Client: This site on the anti-sigma-B factor antagonist from Planctomycetota is a mostly helical surface where leucine, valine and isoleucine lie among polar and charged residues. How can a nanobody cover the greasy parts without burying polar groups unpartnered?

Target: MLPSGMEIDINTGVATCKIDLPEVTHLEMQEMVDECMSLMRNDNIRNFVFDLEAVEFLASSCIGALVSFLQDIEHVKGKIAIANCKDNVSFLFKVTRLDSVFAIYDDVDDAIASF

Starting nanobody: QVQLQESGGGLVQAGGSLTLSCAVSGLTFRRYIMGWFRQAPGKEREFVAAIIVSVGVTYYTDSVKGRFTISRDNAKNTVFLQMNSLKPEDTAVYYCAAITLANLLNMYNSEGYDYWGQGTQVTVSS

Computed backbone of the complex, before any changes:
Amino acid sequence: MLPSGMEIDINTGVATCKIDLPEVTHLEMQEMVDECMSLMRNDNIRNFVFDLEAVEFLASSCIGALVSFLQDIEHVKGKIAIANCKDNVSFLFKVTRLDSVFAIYDDVDDAIASF
Amino acid sequence: QVQLQESGGGLVQAGGSLTLSCAVSGLTFRRYIMGWFRQAPGKEREFVAAIIVSVGVTYYTDSVKGRFTISRDNAKNTVFLQMNSLKPEDTAVYYCAAITLANLLNMYNSEGYDYWGQGTQVTVSS
């Protein structure tokens, strides 16, 4: 397990980032985003899936970090997909209307297929 | 030092239009949600509209939906409020405000905002 609590699997140019923390706060999300930024800069990864299957709680500030990352990845014509949200995390995206910004899928395979 | 400077207020006939502007300096614009609030005499300051600067998602109070449009120009660090079909009840001092993305669930509450402009008067005559 990486220090950030995120497992990264890179296959066919897609980084699948499984977040293995039941509760994610701003600091943890920022560390995870920083790792993804390094993959973007150093390994030319442009397509990212965040697998939230293990996440029970996502602090709203984490969405801010994801929005900032989305802006950065769009500068290099990359994409972000979110997969496996539990109901309360999915509701957070909906009430903030950020489900119109992030592509959200029921599972990782659907997210990968979208690239 | 953060500064928010509103402009564009004035007197307008009912049914008319105005565009408010808010020039922003001293903060990293793309990391903020920018909001417009208004305060009529004897009333509490109320939410009007907000925009997530980085991604352009917009929010409106019900009474202004379809009439007001919030937008931004990232190159100029400026937020706009286009107000169409103005009504006398839109008469108020309009304030530009900034809240960090970390506090996005508080964007409807004036108490959640970290920075405020001085306000610009909008008066709509019948």

Consultant: It needs both close packing and well-placed hydrogen bonds from its three binding loops, CDR1 to CDR3. Every structure here, and every gain, loss or tie, is computed rather than measured. Mutations are always in the binder, and numbering is sequential along each chain, not an antibody scheme.

Client: Take I52N with A102S. In CDR2, I52 rests against target L98, while A102 in CDR3 grazes target S61.

Consultant: That candidate is a poorer predicted binder, so the start remains the parent sequence. No reliable pose emerges. Asparagine may be a poor partner for leucine, but the two effects cannot be separated.

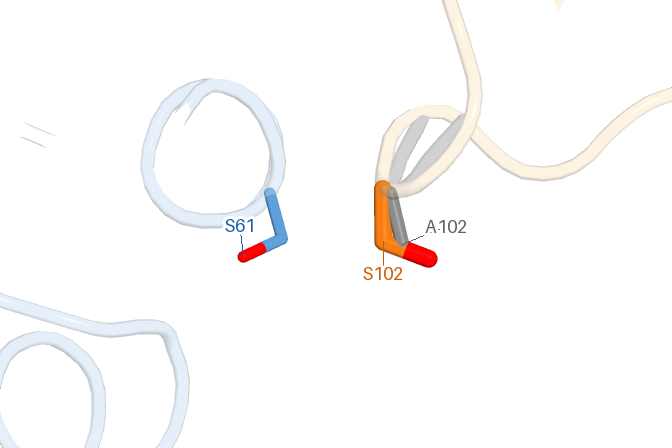
A102S beside target S61, with the old side chain gray, the new one orange and target residues blue. Dashes in these pictures mark polar contacts in a single prediction; a bond that most other predictions lack is treated as absent in the text.

Client: What about R30G and R31K in CDR1? R30 lies against target Q71, and R31 brushes target S68.

Consultant: The pair is predicted to be tolerated, without a gain, and is not kept. G30 has no stable contact, and K31 still brushes target S68. Neither arginine seems essential in this pose.

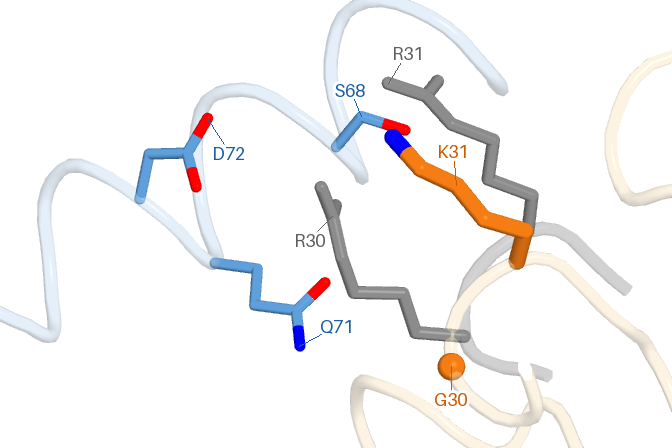
R30G and R31K with target S68, Q71 and D72.

Client: And R31L with V55W? R31 has that light contact, and V55 in CDR2 sits on target V67 and V101.

Consultant: This is a better predicted binder and becomes the parent sequence. W55 covers target V67, L70, Q71 and V101 and hydrogen-bonds to E74, while L31 only skims target Q71. The pose shifts, costing the packing of I52 on target L98 and L104 on target T96. Tryptophan plausibly suits this patch by combining a broad nonpolar ring with an NH for the acidic edge, though L31 may contribute.

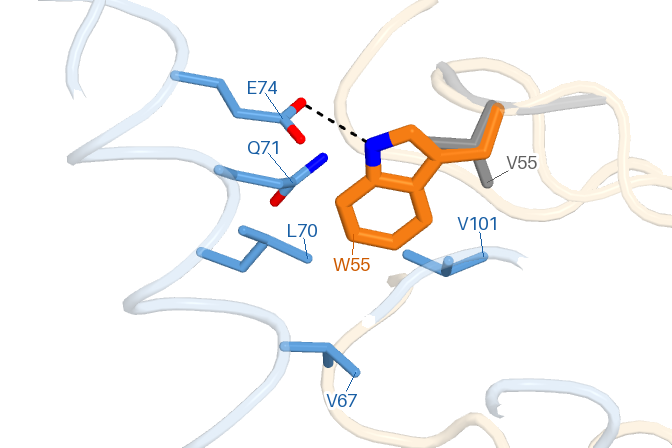
V55W with target V67, L70, Q71, E74 and V101, the old binder laid onto the new pose.

Client: How about V57P and T58P? V57 lightly meets target R97, S100 and V101, and T58 makes a backbone hydrogen bond to target R97.

Consultant: They are predicted to be severely damaging, leaving no dependable pose. Proline lacks a backbone NH and restricts the chain, so two together may distort CDR2.

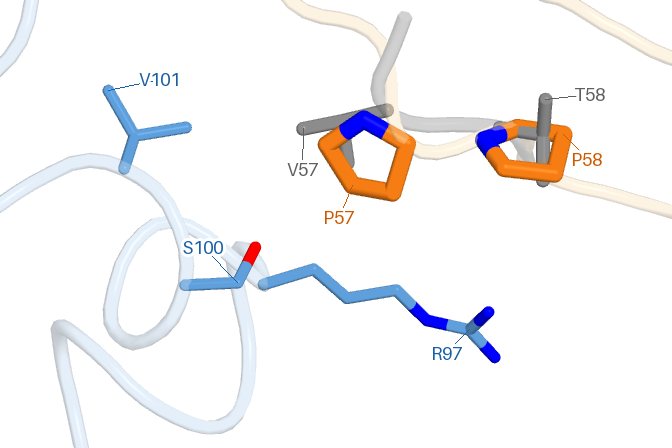
V57P and T58P laid onto the earlier pose, with target R97, S100 and V101.

Client: Consider W55K with L104M. W55 holds the patch from target V67 to E74, and L104 now contacts target I63 and L98.

Consultant: The result is a far poorer predicted binder that cannot be placed with confidence. Lysine could in principle pair with target E74, but probably cannot replace the ring's surface. M104 may also hurt.

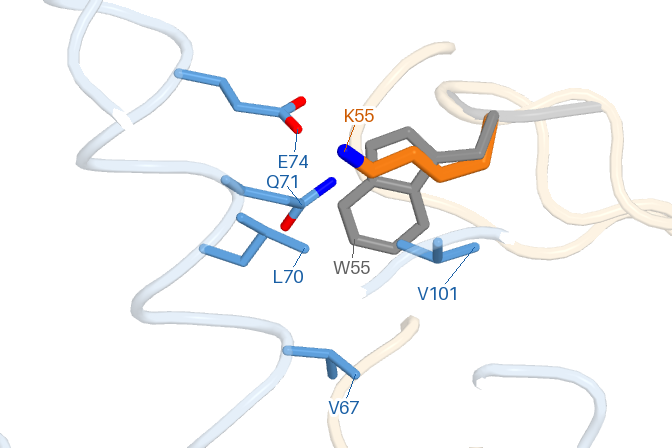
W55K laid onto the earlier pose, with target V67, L70, Q71, E74 and V101.

Client: What of T58V and A102P? T58 has its backbone bond to target R97, and A102 just reaches target G64 and S68.

Consultant: Together they are predicted to be highly damaging, and the pose is uncertain. Valine can still form backbone bonds, so the cause may be the missing threonine hydroxyl or a proline constraining CDR3.

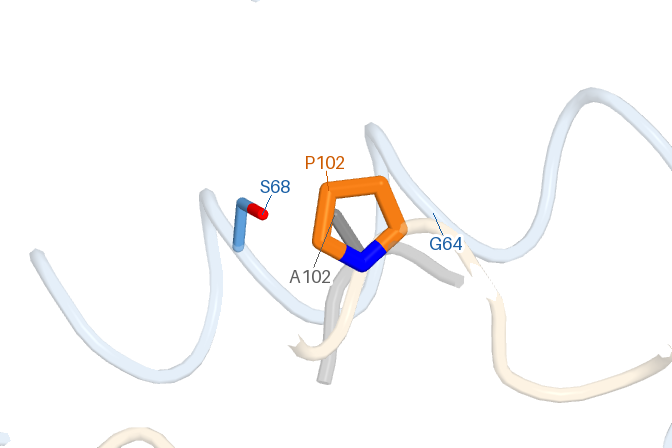
A102P laid onto the earlier pose, with target G64 and S68.

Client: And W55L with Y59W? W55 sits as before, while Y59 in CDR2 bonds to the backbone of target T96 and leans on target R97.

Consultant: This is a much poorer predicted binder, with no settled pose. Leucine is smaller than tryptophan and its side chain donates no hydrogen bond, while W59 lacks tyrosine's hydroxyl. Either loss could be responsible.

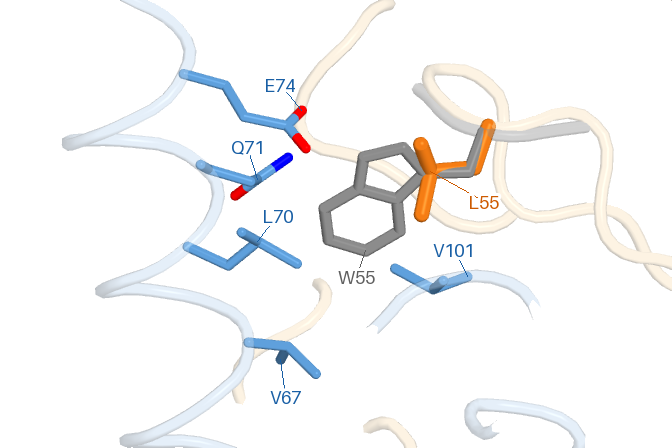
W55L laid onto the earlier pose, with target V67, L70, Q71, E74 and V101.

Client: How do L31K and L104I fare? L31 skims target Q71, and L104 presses on target I63 and L98.

Consultant: They are predicted to be advantageous, and both join W55 in the parent sequence. K31 still skims target Q71, and I104 keeps only target L98. These contacts do not explain the gain.

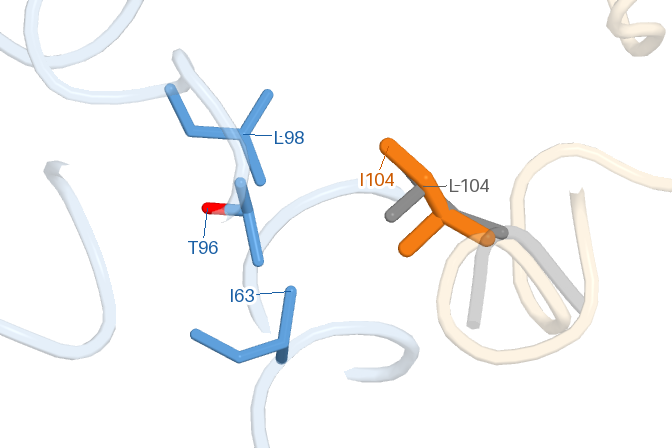
L104I with target I63, T96 and L98.

Client: Next, Y59E and A102K. Y59 engages target T96 and R97, and A102 grazes target G64 and S68.

Consultant: This combination is predicted to be very damaging and gives no trustworthy pose. Despite target R97 nearby, glutamate may fail to replace tyrosine's ring and donor group, and lysine may bring a charge against an uncharged stretch of helix.

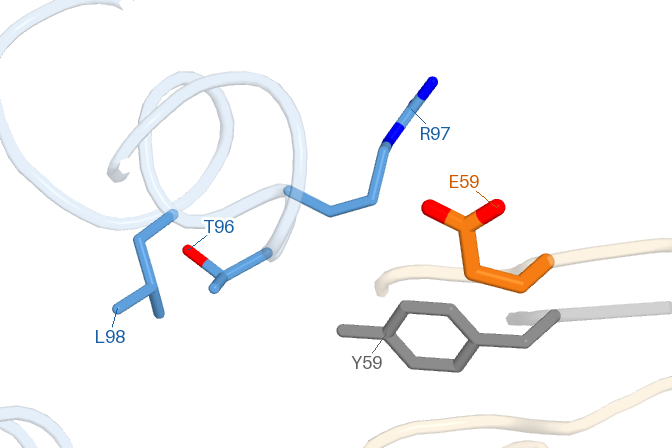
Y59E with target T96, R97 and L98.

Client: What about I52P and T58S? In this parent sequence, they make only faint contact with target L98 and R97, respectively.

Consultant: The candidate is a far poorer predicted binder, without a reliable pose. Such light contacts hardly explain that, but proline might disturb the shape of CDR2.

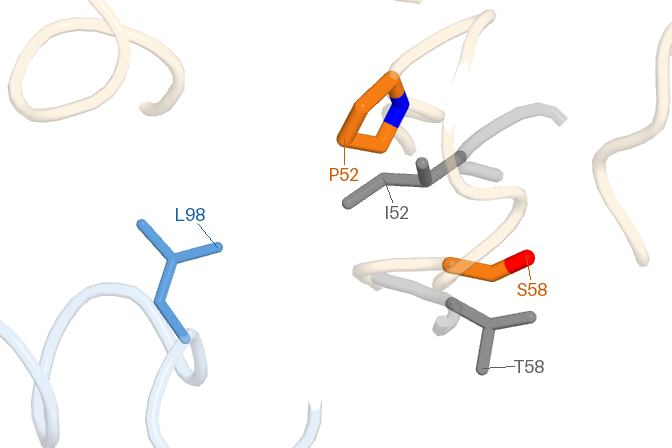
T58S and I52P with target L98.

Client: And R30N with L101R? R30 has a backbone hydrogen bond to target Q71, and binder L101 in CDR3 lies on target V67.

Consultant: These are predicted to be strongly damaging, and no convincing pose results. Putting arginine's charge against a nonpolar valine is a likely cause, though this pair does not isolate it.

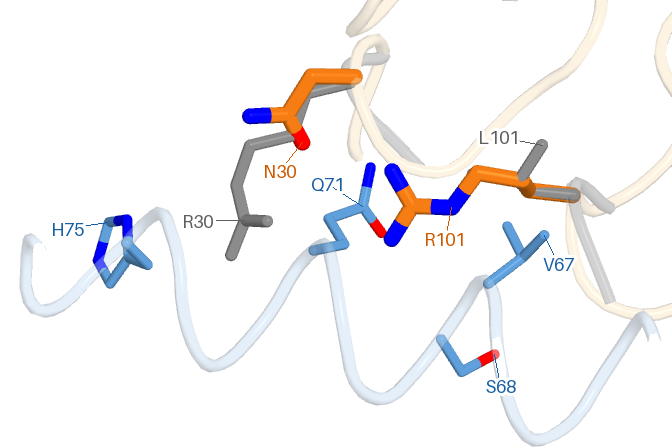
L101R and R30N laid onto the earlier pose, with target V67, S68, Q71 and H75.

Client: Suppose R30N comes with L105Y instead. L105 in CDR3 rests on target S60.

Consultant: That is predicted to be tolerated, roughly level with the parent sequence, which stays. N30 keeps the backbone bond, Y105 meets target S61, and I104 gains target I63. This suggests L101R is the main problem in the previous candidate.

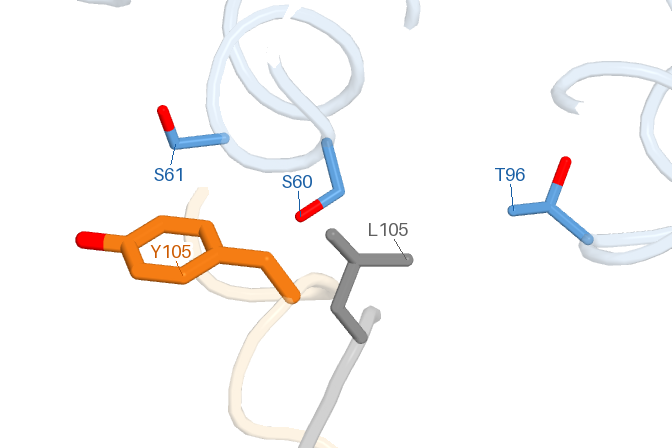
L105Y with target S60, S61 and T96.

Client: What of I52N with S54L? I52 brushes target L98, and S54 in CDR2 hydrogen-bonds to target Q71.

Consultant: They give a much poorer predicted binder with an unresolved pose. Leucine removes serine's hydroxyl and adds bulk, while I52N again appears in a losing pair, so both are suspect.

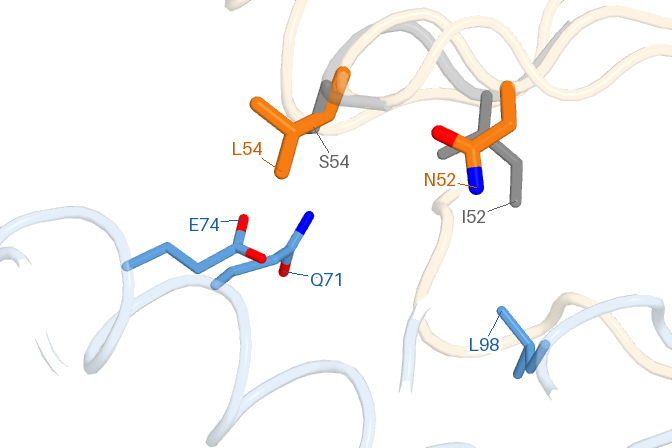
S54L and I52N with target Q71, E74 and L98.

Client: How about A102Y and L105M? A102 grazes target G64 and S68, and L105 contacts target S60.

Consultant: This is a far better predicted binder, and both mutations enter the parent sequence. Y102 spreads over target H26, G64, A65 and S68 and hydrogen-bonds to target Q30. M105 reaches target S60, I63 and T96. Binder R30 also trades its backbone bond for packing on target Q71 and hydrogen bonds to Q71 and H75. The target's small glycine and alanine probably leave room for a ring, and flexible methionine may follow the neighbouring surface, but neither mutation earns sole credit.

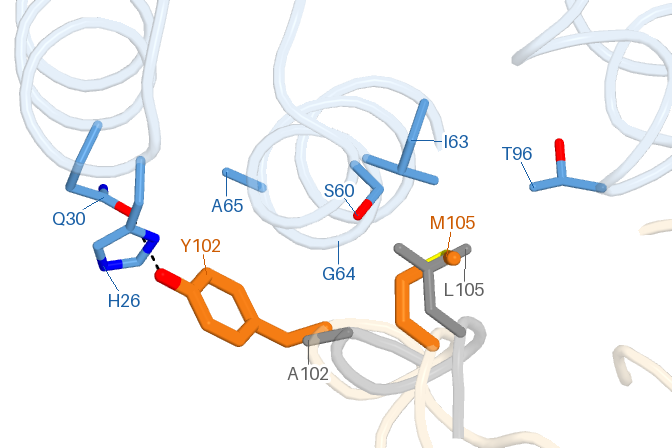
A102Y and L105M with target H26, Q30, S60, I63, G64, A65 and T96.

Client: Then R30E and Y102D? R30 holds target Q71 and H75, and Y102 covers the patch around target G64.

Consultant: The pair is predicted to be heavily damaging. E30 merely skims target Q71, and D102 scarcely reaches target G64 and S68. Both acids seem too short to preserve the contacts, and aspartate has no ring to lay on the helix.

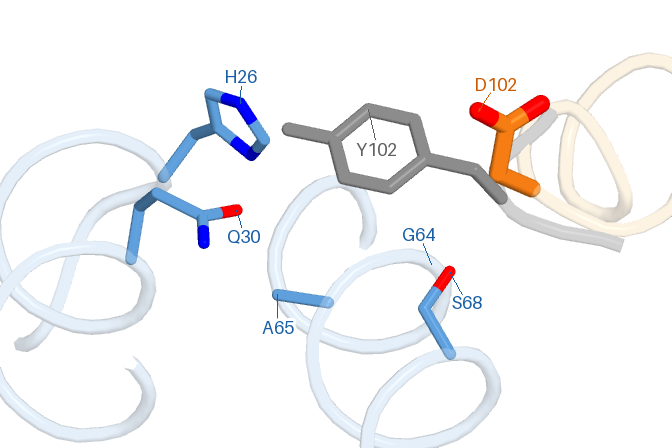
Y102D with target H26, Q30, G64, A65 and S68.

Client: And W55V with S110P? W55 spans target V67, L70, Q71, E74 and V101, while S110 in CDR3 has no lasting contact.

Consultant: That makes a far poorer predicted binder. V55 retains only target V67 and V101, P110 stays out of steady contact, and R30 loses its hydrogen bonds. Added packing on target T96 and G64 apparently cannot compensate. This supports tryptophan's importance, although proline could act indirectly.

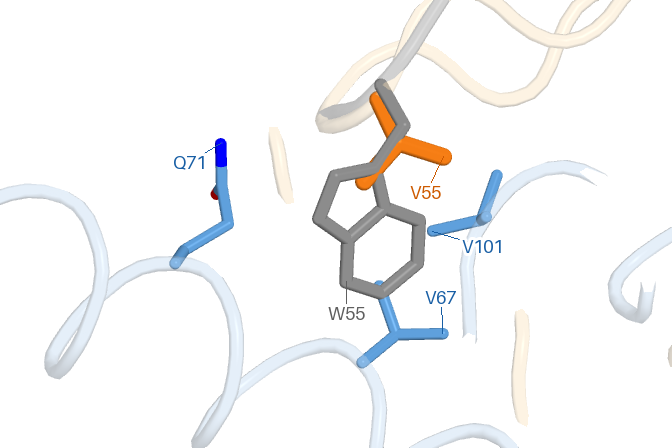
W55V with target V67, Q71 and V101, the old binder laid onto the new pose.

Client: What about N103D and M107R in CDR3? Neither original residue touches the target consistently.

Consultant: They are predicted to be severely damaging. R107 gains a hydrogen bond to the backbone of target V95, but R30 loses its bond and packing with target Q71. The new charges may alter how the loops sit.

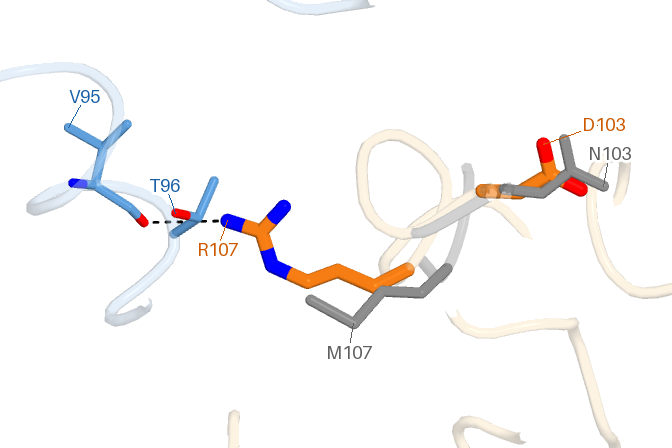
M107R and N103D with target V95 and T96.

Client: Which design comes out best overall?

Consultant: The one carrying R31K, V55W, A102Y, L104I and L105M. It is a far better predicted binder than the start, with a confidently modelled interface.

Its sequence: QVQLQESGGGLVQAGGSLTLSCAVSGLTFRKYIMGWFRQAPGKEREFVAAIIVSWGVTYYTDSVKGRFTISRDNAKNTVFLQMNSLKPEDTAVYYCAAITLYNIMNMYNSEGYDYWGQGTQVTVSS

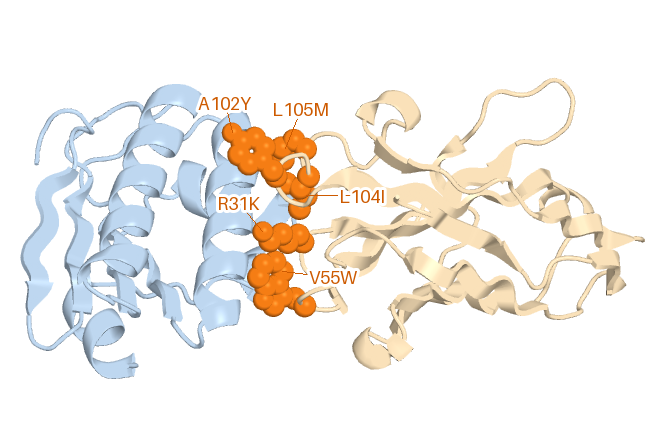
The final complex, with the target pale blue, the binder pale orange and side chains differing from the start as orange spheres.

Client: So what does this target want from a binder?

Consultant: The predictions favor aromatic side chains that both pack and hydrogen-bond: W55 over target V67, L70 and V101 with a bond to E74, Y102 over target G64 and A65 with a bond to Q30, and Y59 at target T96 and R97. They favor nonpolar residues alongside, with binder L101 on target V67, I104 on target L98 and M105 on target I63 and T96. Binder S54 and R30 supply polar partners for target Q71, though position 30 tolerates change in earlier parents, and T58 adds a backbone bond to target R97.

They disfavor shrinking W55, replacing I52, putting prolines in these loops, and introducing charges at binder positions 55, 59, 101 or 102, or at 103 and 107 together. Because the mutations come in pairs, each single-position preference remains an inference.